User: What is the target, and where is the site?

Reply: It is a DUF4351 domain-containing protein from Okeania sp. KiyG1, possibly just one domain of it. The site is a mostly helical surface with some loop residues. All structures and binding outcomes here are computed predictions, not laboratory observations.

User: The binder is a nanobody, and both chains are numbered sequentially.

Target: MEFLSTIEELAIERGQKIGQEIGQEIGAKANCRQNILDLLEKRFNSLPETLIKAINEINDLALLKRLLLETITVNSVAEFEELIKDDSFREN

Starting nanobody: DVQLQESGGGLVQAGGSLRLSCAASGSISSFDMMGWWRQAPGKEREFVARIMDRSSTRLADSVKGRFTISIDSAENTLALQMNRLKPEDTAVYYCFAVGSSSYWGQGTQVTVSS

Folding the sequences together gives this model.
């Protein structure tokens, strides 16, 4: 009884930790996407729906973080769109 | 919810200097990036300067060598030192901060007369 209870406690703890880590990753991506959209809209007033969709479909957190840095340095929405399509930028 | 408040704007003669400050209601150490945009009448917002991780700086080419961006951790403020001001620098200057969310202030007017 005590041995099985200990195994069950470890399994529950592991499942809770896995769920927490998944939630943190999902939350980090969603937060980064929202920051990208907010900064671009603040700078350029409106964004094409195709760009909004493209940003929301990115699931690579490292890429999202690189794009976030570029929201403040690009000179136009078109320049930002070119970064998203640039294979070299996406792989780095 | 964080609030950003700019100060230090005003009227200055060409060649003069101004120092802008941006105070944050929360700790600025929690932001990954802070910086400044500006918007002149009839123009779109223009990047001016940003500081990342409290140390890595980048300035727009148009202000390089004249402006300096810094963080004063003791005062919990972001600063923009503007030297050798030109009429083309006339704009509303906005502070921004990025961490878990994005924030920006309401702006401070800088007017450079020739």
């Amino acid at each position: 009884m005590e041995f099985l209870s200990t195994i069950e406690e470890l399994a529950i703890e592991r499942g809770q930790k896995i769920g927490q880590e998944i939630g943190q990753e999902i939350g980090a991506k969603a937060n980064c996407r929202q920051n990208i959209l907010d900064l671009l809209e603040k700078r350029f007033n409106s964004l094409p729906e195709t760009l909004i969709k493209a940003i929301n479909e990115i699931n690579d957190l490292a890429l999202l973080k690189r794009l976030l840095l570029e929201t403040i340095t690009v000179n136009s929405v078109a320049e930002f769109e070119e970064l998203i399509k640039d294979d070299s930028f996406r792989e780095n | 919810d964080v609030q950003l408040q700019e100060s230090g704007g005003g009227l200055v003669q060409a060649g003069g200097s101004l120092r802008l400050s941006c105070a944050a209601s929360g700790s600025i150490s929690s932001f990954d990036m802070m910086g400044w945009w500006r918007q002149a009448p009839g123009k779109e917002r223009e990047f001016v300067a940003r500081i990342m991780d409290r140390s890595s700086t980048r300035l727009a080419d148009s202000v390089k060598g004249r402006f300096t961006i810094s963080i004063d951790s003791a005062e919990n403020t972001l600063a923009l030192q503007m030297n050798r001001l030109k009429p083309e620098d006339t704009a509303v200057y906005y502070c921004f901060a990025v961490g878990s969310s994005s924030y920006w202030g309401q702006g401070t007017q800088v007017t450079v007369s020739s």

What does G to T at position 99 of the binder do?

Reply: The variant ranks worse than the start, which remains the template, meaning the best design so far. Neither has a reliable pose, so contacts cannot explain this CDR3 change.

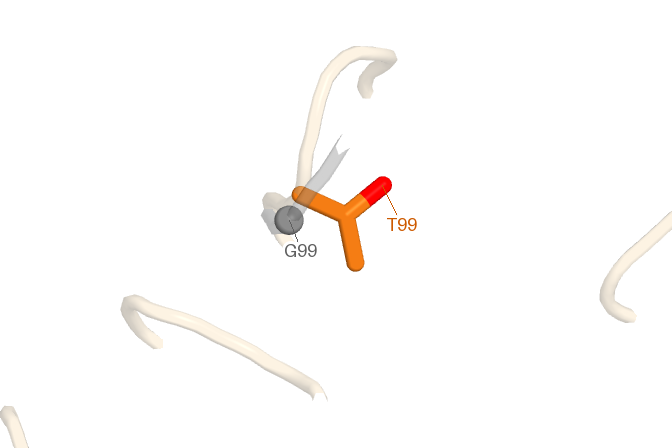
G to T at position 99, with the old binder laid onto the new pose and no target residue near enough to draw; close-ups show old side chains gray, new ones orange and target residues blue. Each close-up shows one of several predicted models, with close polar atoms joined by dashes; only those that persist from model to model count as bonds in the text.

User: What about R to Y at position 58?

Reply: It is predicted to bind far better and becomes the template. A credible pose appears, with Y58 in CDR2 resting against target T73. The ring may suit threonine's methyl group, though that need not mean this position requires an aromatic residue.

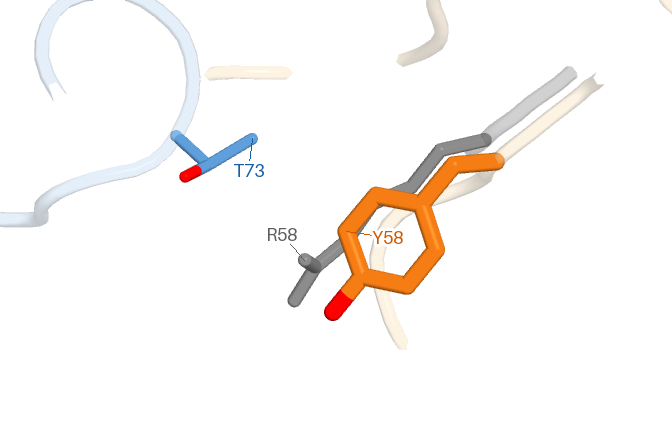
R to Y at position 58, with target T73.

User: And S to A at position 102?

Reply: This scores far below the template. In CDR3, S102 hydrogen bonds to target N35 through both side chain and backbone, and lies against target L39. Alanine keeps only the L39 contact, and binder G99 also loses its backbone bond to N35. The hydroxyl seems to help position the loop in this template.

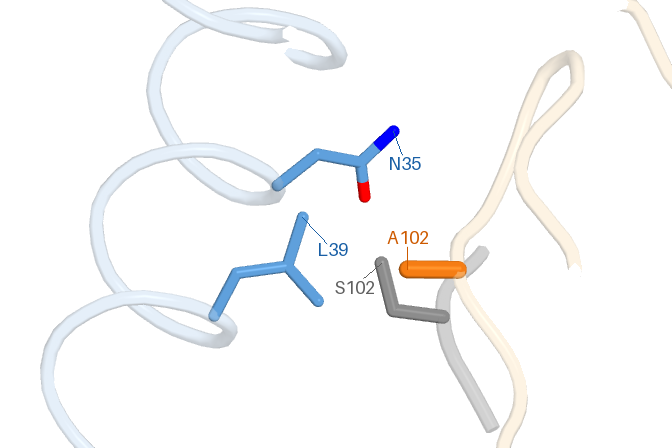
S to A at position 102, with target N35 and L39.

User: How do M to W at position 33 and V to S at position 98 fare?

Reply: They rank far worse. In the template, M33 in CDR1 meets target L69 and I72, while V98 in CDR3 meets target L39 and L68. The variant has no dependable pose. Tryptophan may crowd this hydrophobic patch, or serine may cover it poorly.

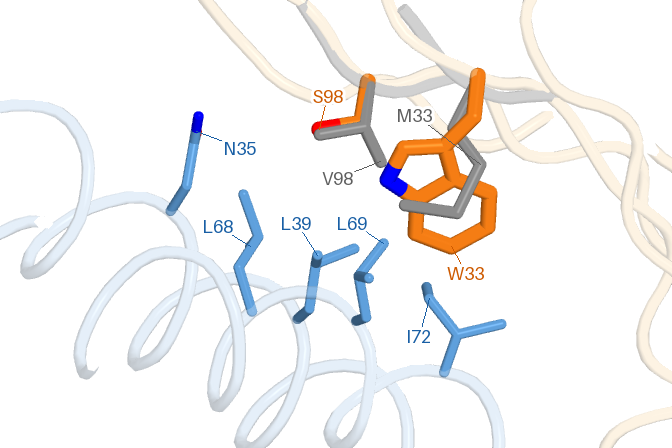
M to W at position 33 and V to S at position 98, laid onto the earlier pose, with target L39, L68, L69 and I72.

User: What of R to Y at position 50 with V to W at position 98?

Reply: The pair is predicted to bind far worse. R50 in CDR2 lies against target I72, and binder V98 against the target's leucines, but with both replaced the pose becomes uncertain. Broad, rigid rings may not fit at one or both positions.

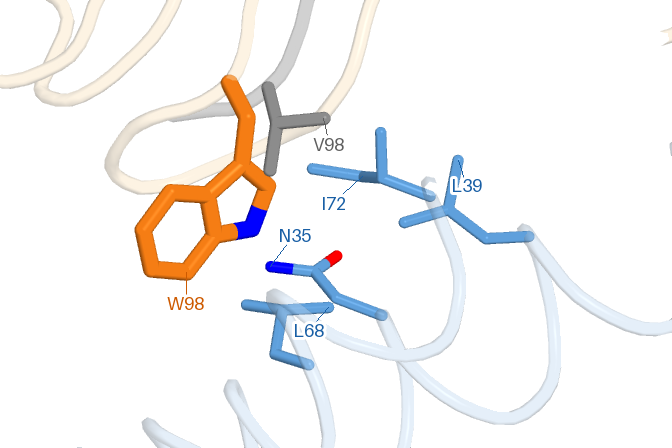
V to W at position 98, with target N35, L39, L68 and I72.

User: And R to Q at position 54 with S to D at position 56?

Reply: This variant ranks better, and both changes carry forward. Neither CDR2 position touches the target consistently before or after, so contacts do not explain the gain. A lower positive charge might contribute.

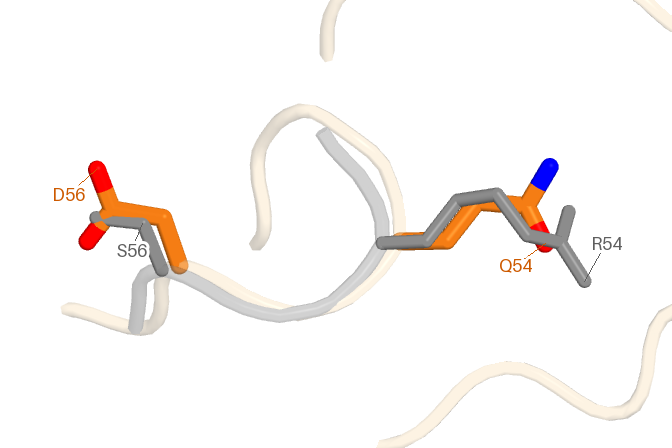
R to Q at position 54 and S to D at position 56, with no target residue near enough to draw.

User: What happens with G to D at position 99 and S to R at position 101?

Reply: Together they score far below the template. Binder G99 makes a backbone hydrogen bond to target N35, which binder S101 only grazes. The variant cannot be placed reliably, perhaps because larger, charged side chains disturb this stretch of CDR3.

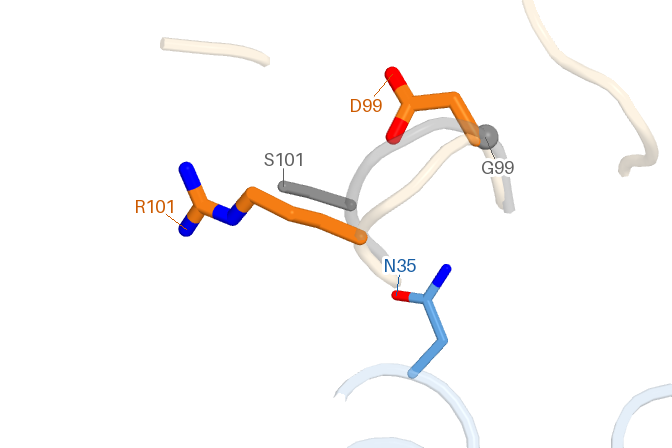
G to D at position 99 and S to R at position 101, laid onto the earlier pose, with target N35.

User: How about M to V at position 33 and Y to K at position 58?

Reply: The variant is predicted to bind better and becomes the template. Valine keeps methionine's contact with target I72 but loses target L69, and lysine only brushes target T73, where tyrosine rested. Binder W37 also stops packing against I72. These losses do not explain the gain, although a compact valine may fit more easily. Neither change can take the credit alone.

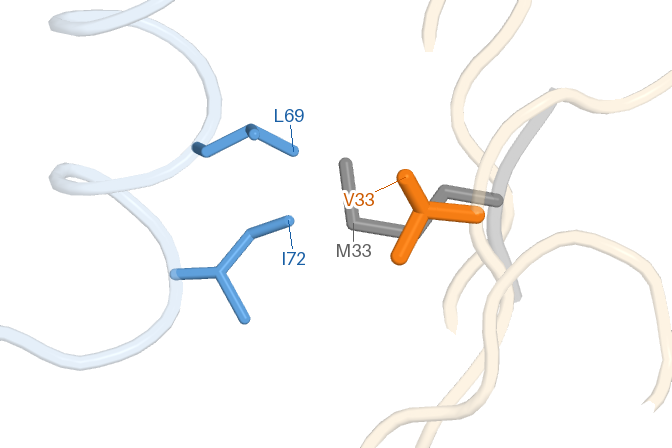
M to V at position 33, with target L69 and I72.

User: And F to W at position 96 with S to H at position 100?

Reply: That combination ranks far worse. In the template's CDR3, F96 sits against target I72 and the S100 backbone bonds to target N31. No trustworthy pose remains with the larger residues, which suggests crowding by either or both.

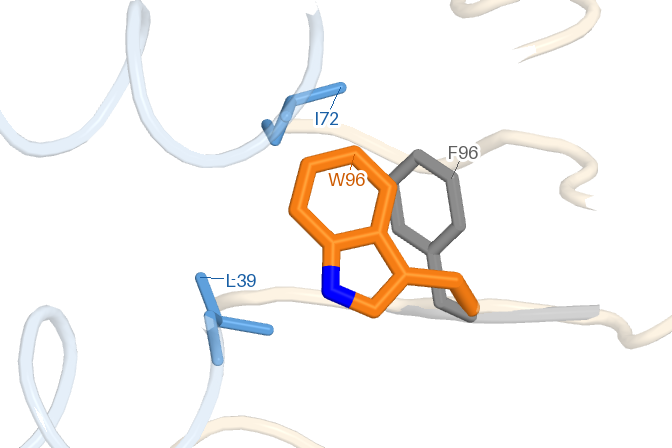
F to W at position 96, laid onto the earlier pose, with target L39 and I72.

User: What about F to L at position 96 with S to D at position 102?

Reply: It scores far below the template, and its placement is uncertain. Leucine may cover target I72 less well than the ring does. Aspartate may upset serine's bonds to target N35 while bringing negative charge near target D38.

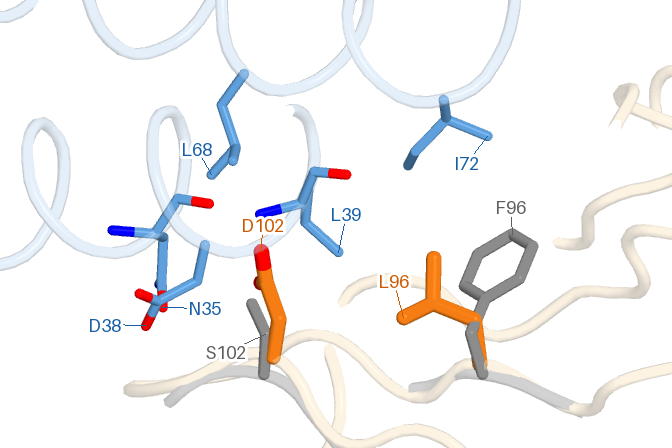
F to L at position 96 and S to D at position 102, laid onto the earlier pose, with target N35, D38, L39 and I72.

User: What do S to G at position 101 and S to A at position 102 do?

Reply: They rank about level with the template, which stays. Binder position 101 still grazes target N35, while A102 keeps target L39 but loses serine's bonds to N35. Unlike in the earlier alanine variant, binder G99 keeps its bond. The new glycine or the changes adopted since may let the loop tolerate alanine.

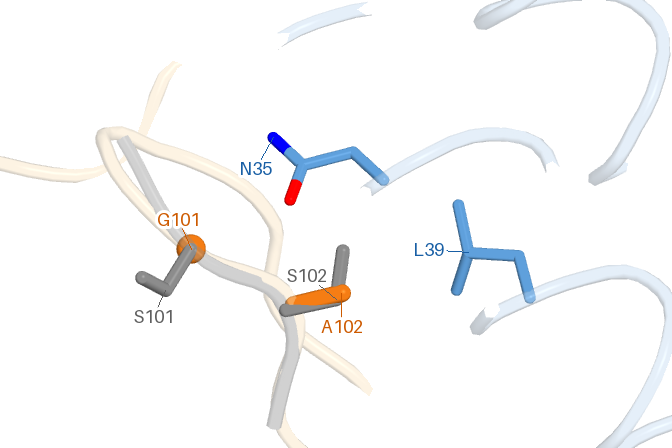
S to G at position 101 and S to A at position 102, with target N35 and L39.

User: And S to G at position 100?

Reply: Predicted binding is essentially unchanged, so the template keeps serine. Both residues hydrogen bond to target N31 through the backbone, which probably makes the side chain dispensable.

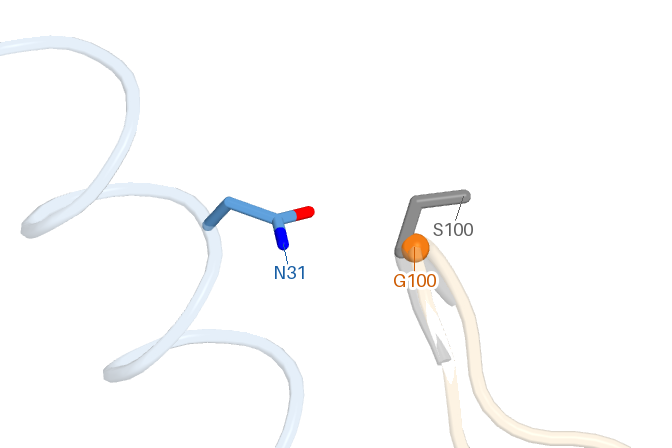
S to G at position 100, with target N31.

User: How does V to Y at position 98 fare?

Reply: It ranks far worse. Valine nestles against target L39 and L68, whereas tyrosine leaves no convincing pose. As the only change, it suggests this spot cannot take a large ring with a polar tip.

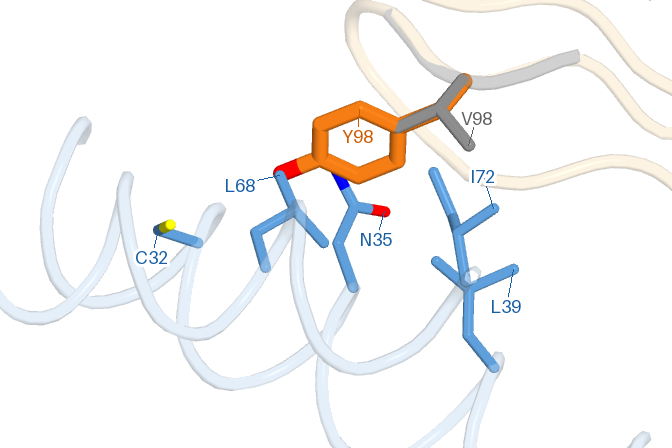
V to Y at position 98, laid onto the earlier pose, with target N35, L39, L68 and I72.

User: What about K to R at position 58?

Reply: The two score about the same, and lysine stays. Arginine lies more fully against target T73, without evident benefit. It is also the starting residue, so the large earlier gain from replacing it appears to depend on the surrounding sequence.

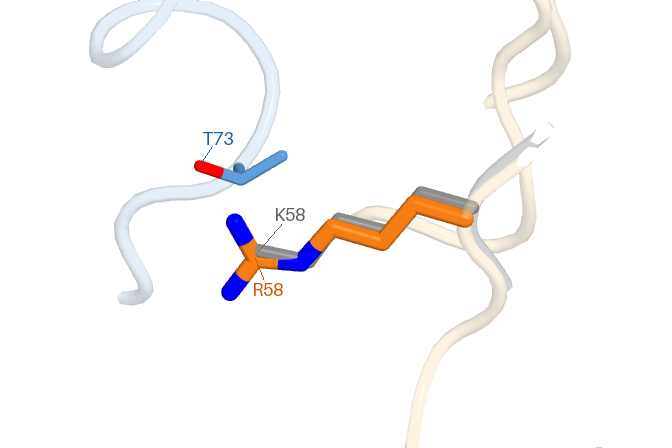
K to R at position 58, with target T73.

User: And R to W at position 50 with G to Y at position 99?

Reply: This variant is predicted to bind far worse. The template has R50 against target I72 and the G99 backbone bonded to target N35, but the variant has no reliable placement. Either ring could clash, and losing glycine could restrict the loop's shape.

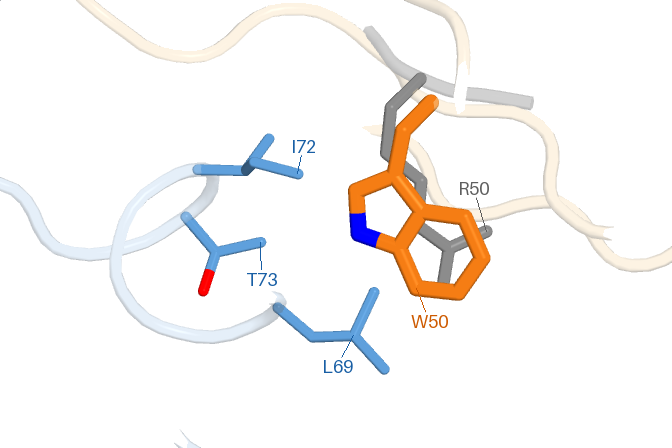
R to W at position 50, with target L69, I72 and T73.

User: What happens with S to D at both positions 101 and 102?

Reply: The result ranks far worse. The serines meet target N35, S101 lightly and S102 through hydrogen bonds, while the aspartates leave the pose in doubt. Adjacent negative charges may repel each other and target D38.

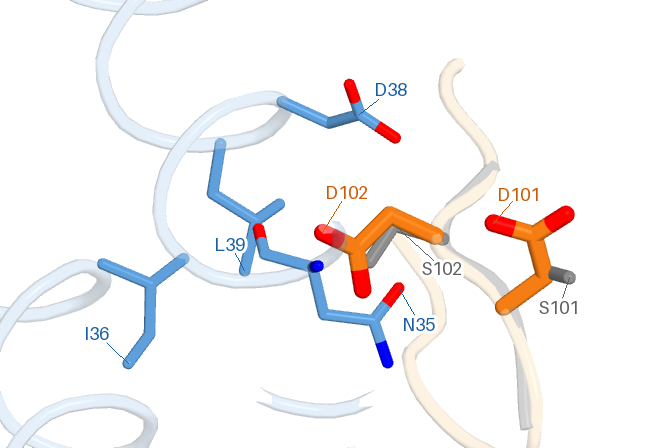
S to D at positions 101 and 102, laid onto the earlier pose, with target N35, D38 and L39.

User: How about V to M at position 33 and V to I at position 98?

Reply: They score below the template. Methionine regains target L69, and binder W37 again packs against target I72. Isoleucine keeps target L39 but trades L68 for I72. The added bulk may fit less comfortably despite the extra contact, though the two effects cannot be separated.

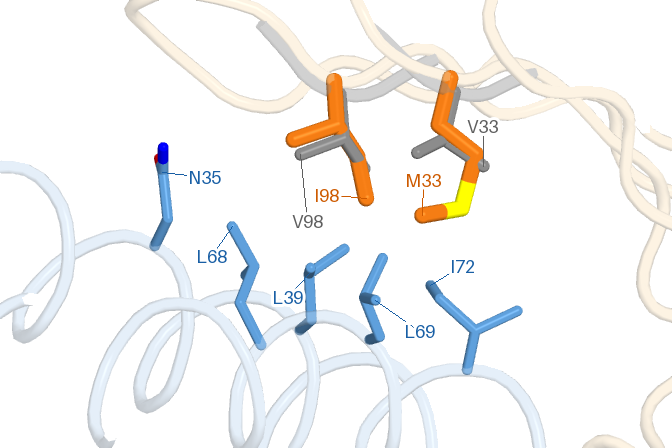
V to M at position 33 and V to I at position 98, with target L39, L68, L69 and I72.

User: And S to T at position 101?

Reply: It ranks about even with the template and is not adopted. Threonine, like serine, only skims target N35. Binder S102 loses its backbone bond to N35, apparently at little cost.

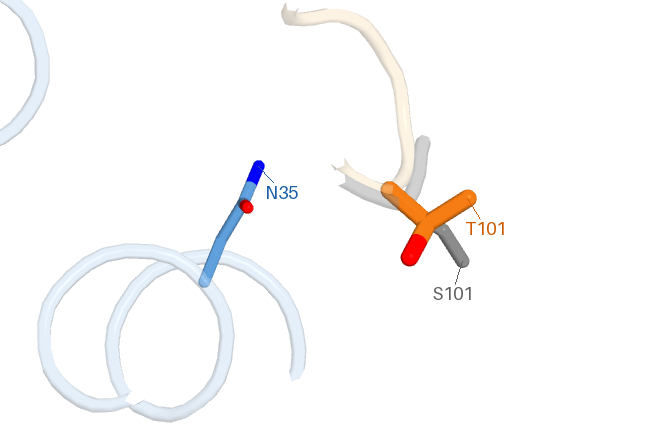
S to T at position 101, with target N35.

User: Which design is best overall?

Reply: It carries M to V at position 33, R to Q at position 54, S to D at position 56 and R to K at position 58. It ranks far better than the start, with moderate confidence in its predicted interface.

Final nanobody: DVQLQESGGGLVQAGGSLRLSCAASGSISSFDVMGWWRQAPGKEREFVARIMDQSDTKLADSVKGRFTISIDSAENTLALQMNRLKPEDTAVYYCFAVGSSSYWGQGTQVTVSS

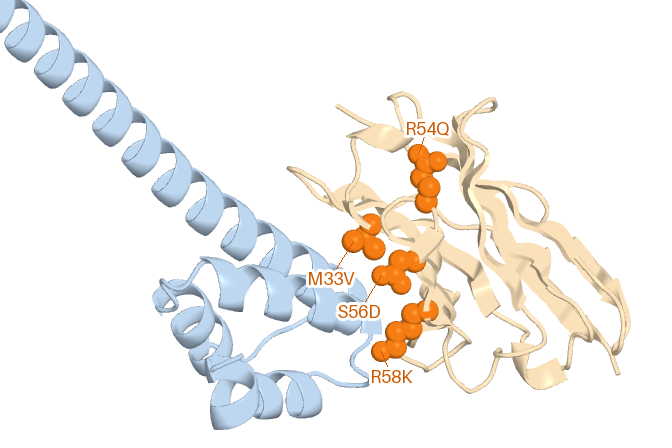
The final complex, with the target pale blue, the binder pale orange and side chains that differ from the start as orange spheres.

User: What does this target want from a binder?

Reply: The predictions favor closely fitted cover for the target's hydrophobic L39, L68, L69 and I72. Binder V98 meets L39 and L68, M52 meets L69, and V33, F47, R50 and F96 gather around I72. A compact hydrophobic side chain is favored at position 98. Valine at 33, arginine at 50 and phenylalanine at 96 also look suitable, but that evidence comes from paired changes.

The framework contributes too, although no variant tests it. Binder W37 meets target L39 and R43 and bonds to the I72 backbone. Binder E44 lies against target F44, binder R45 hydrogen bonds with target K42 and R43 despite their like charge, and binder W104 covers target D38, L39 and K42.

Beside target N31 and N35, the predictions favor small, uncharged residues at binder positions 99 to 102, with glycine at 99 and serine the safer choice at 102. Positions 100 and 101 tolerate modest changes, as does 58 between lysine and arginine, and binder Q54 and D56 are favored together without steady contact. The changes to avoid are large rings at 98 and, on the evidence of pairs, bulkier aromatics around target I72 or charge and bulk across binder positions 99 to 102.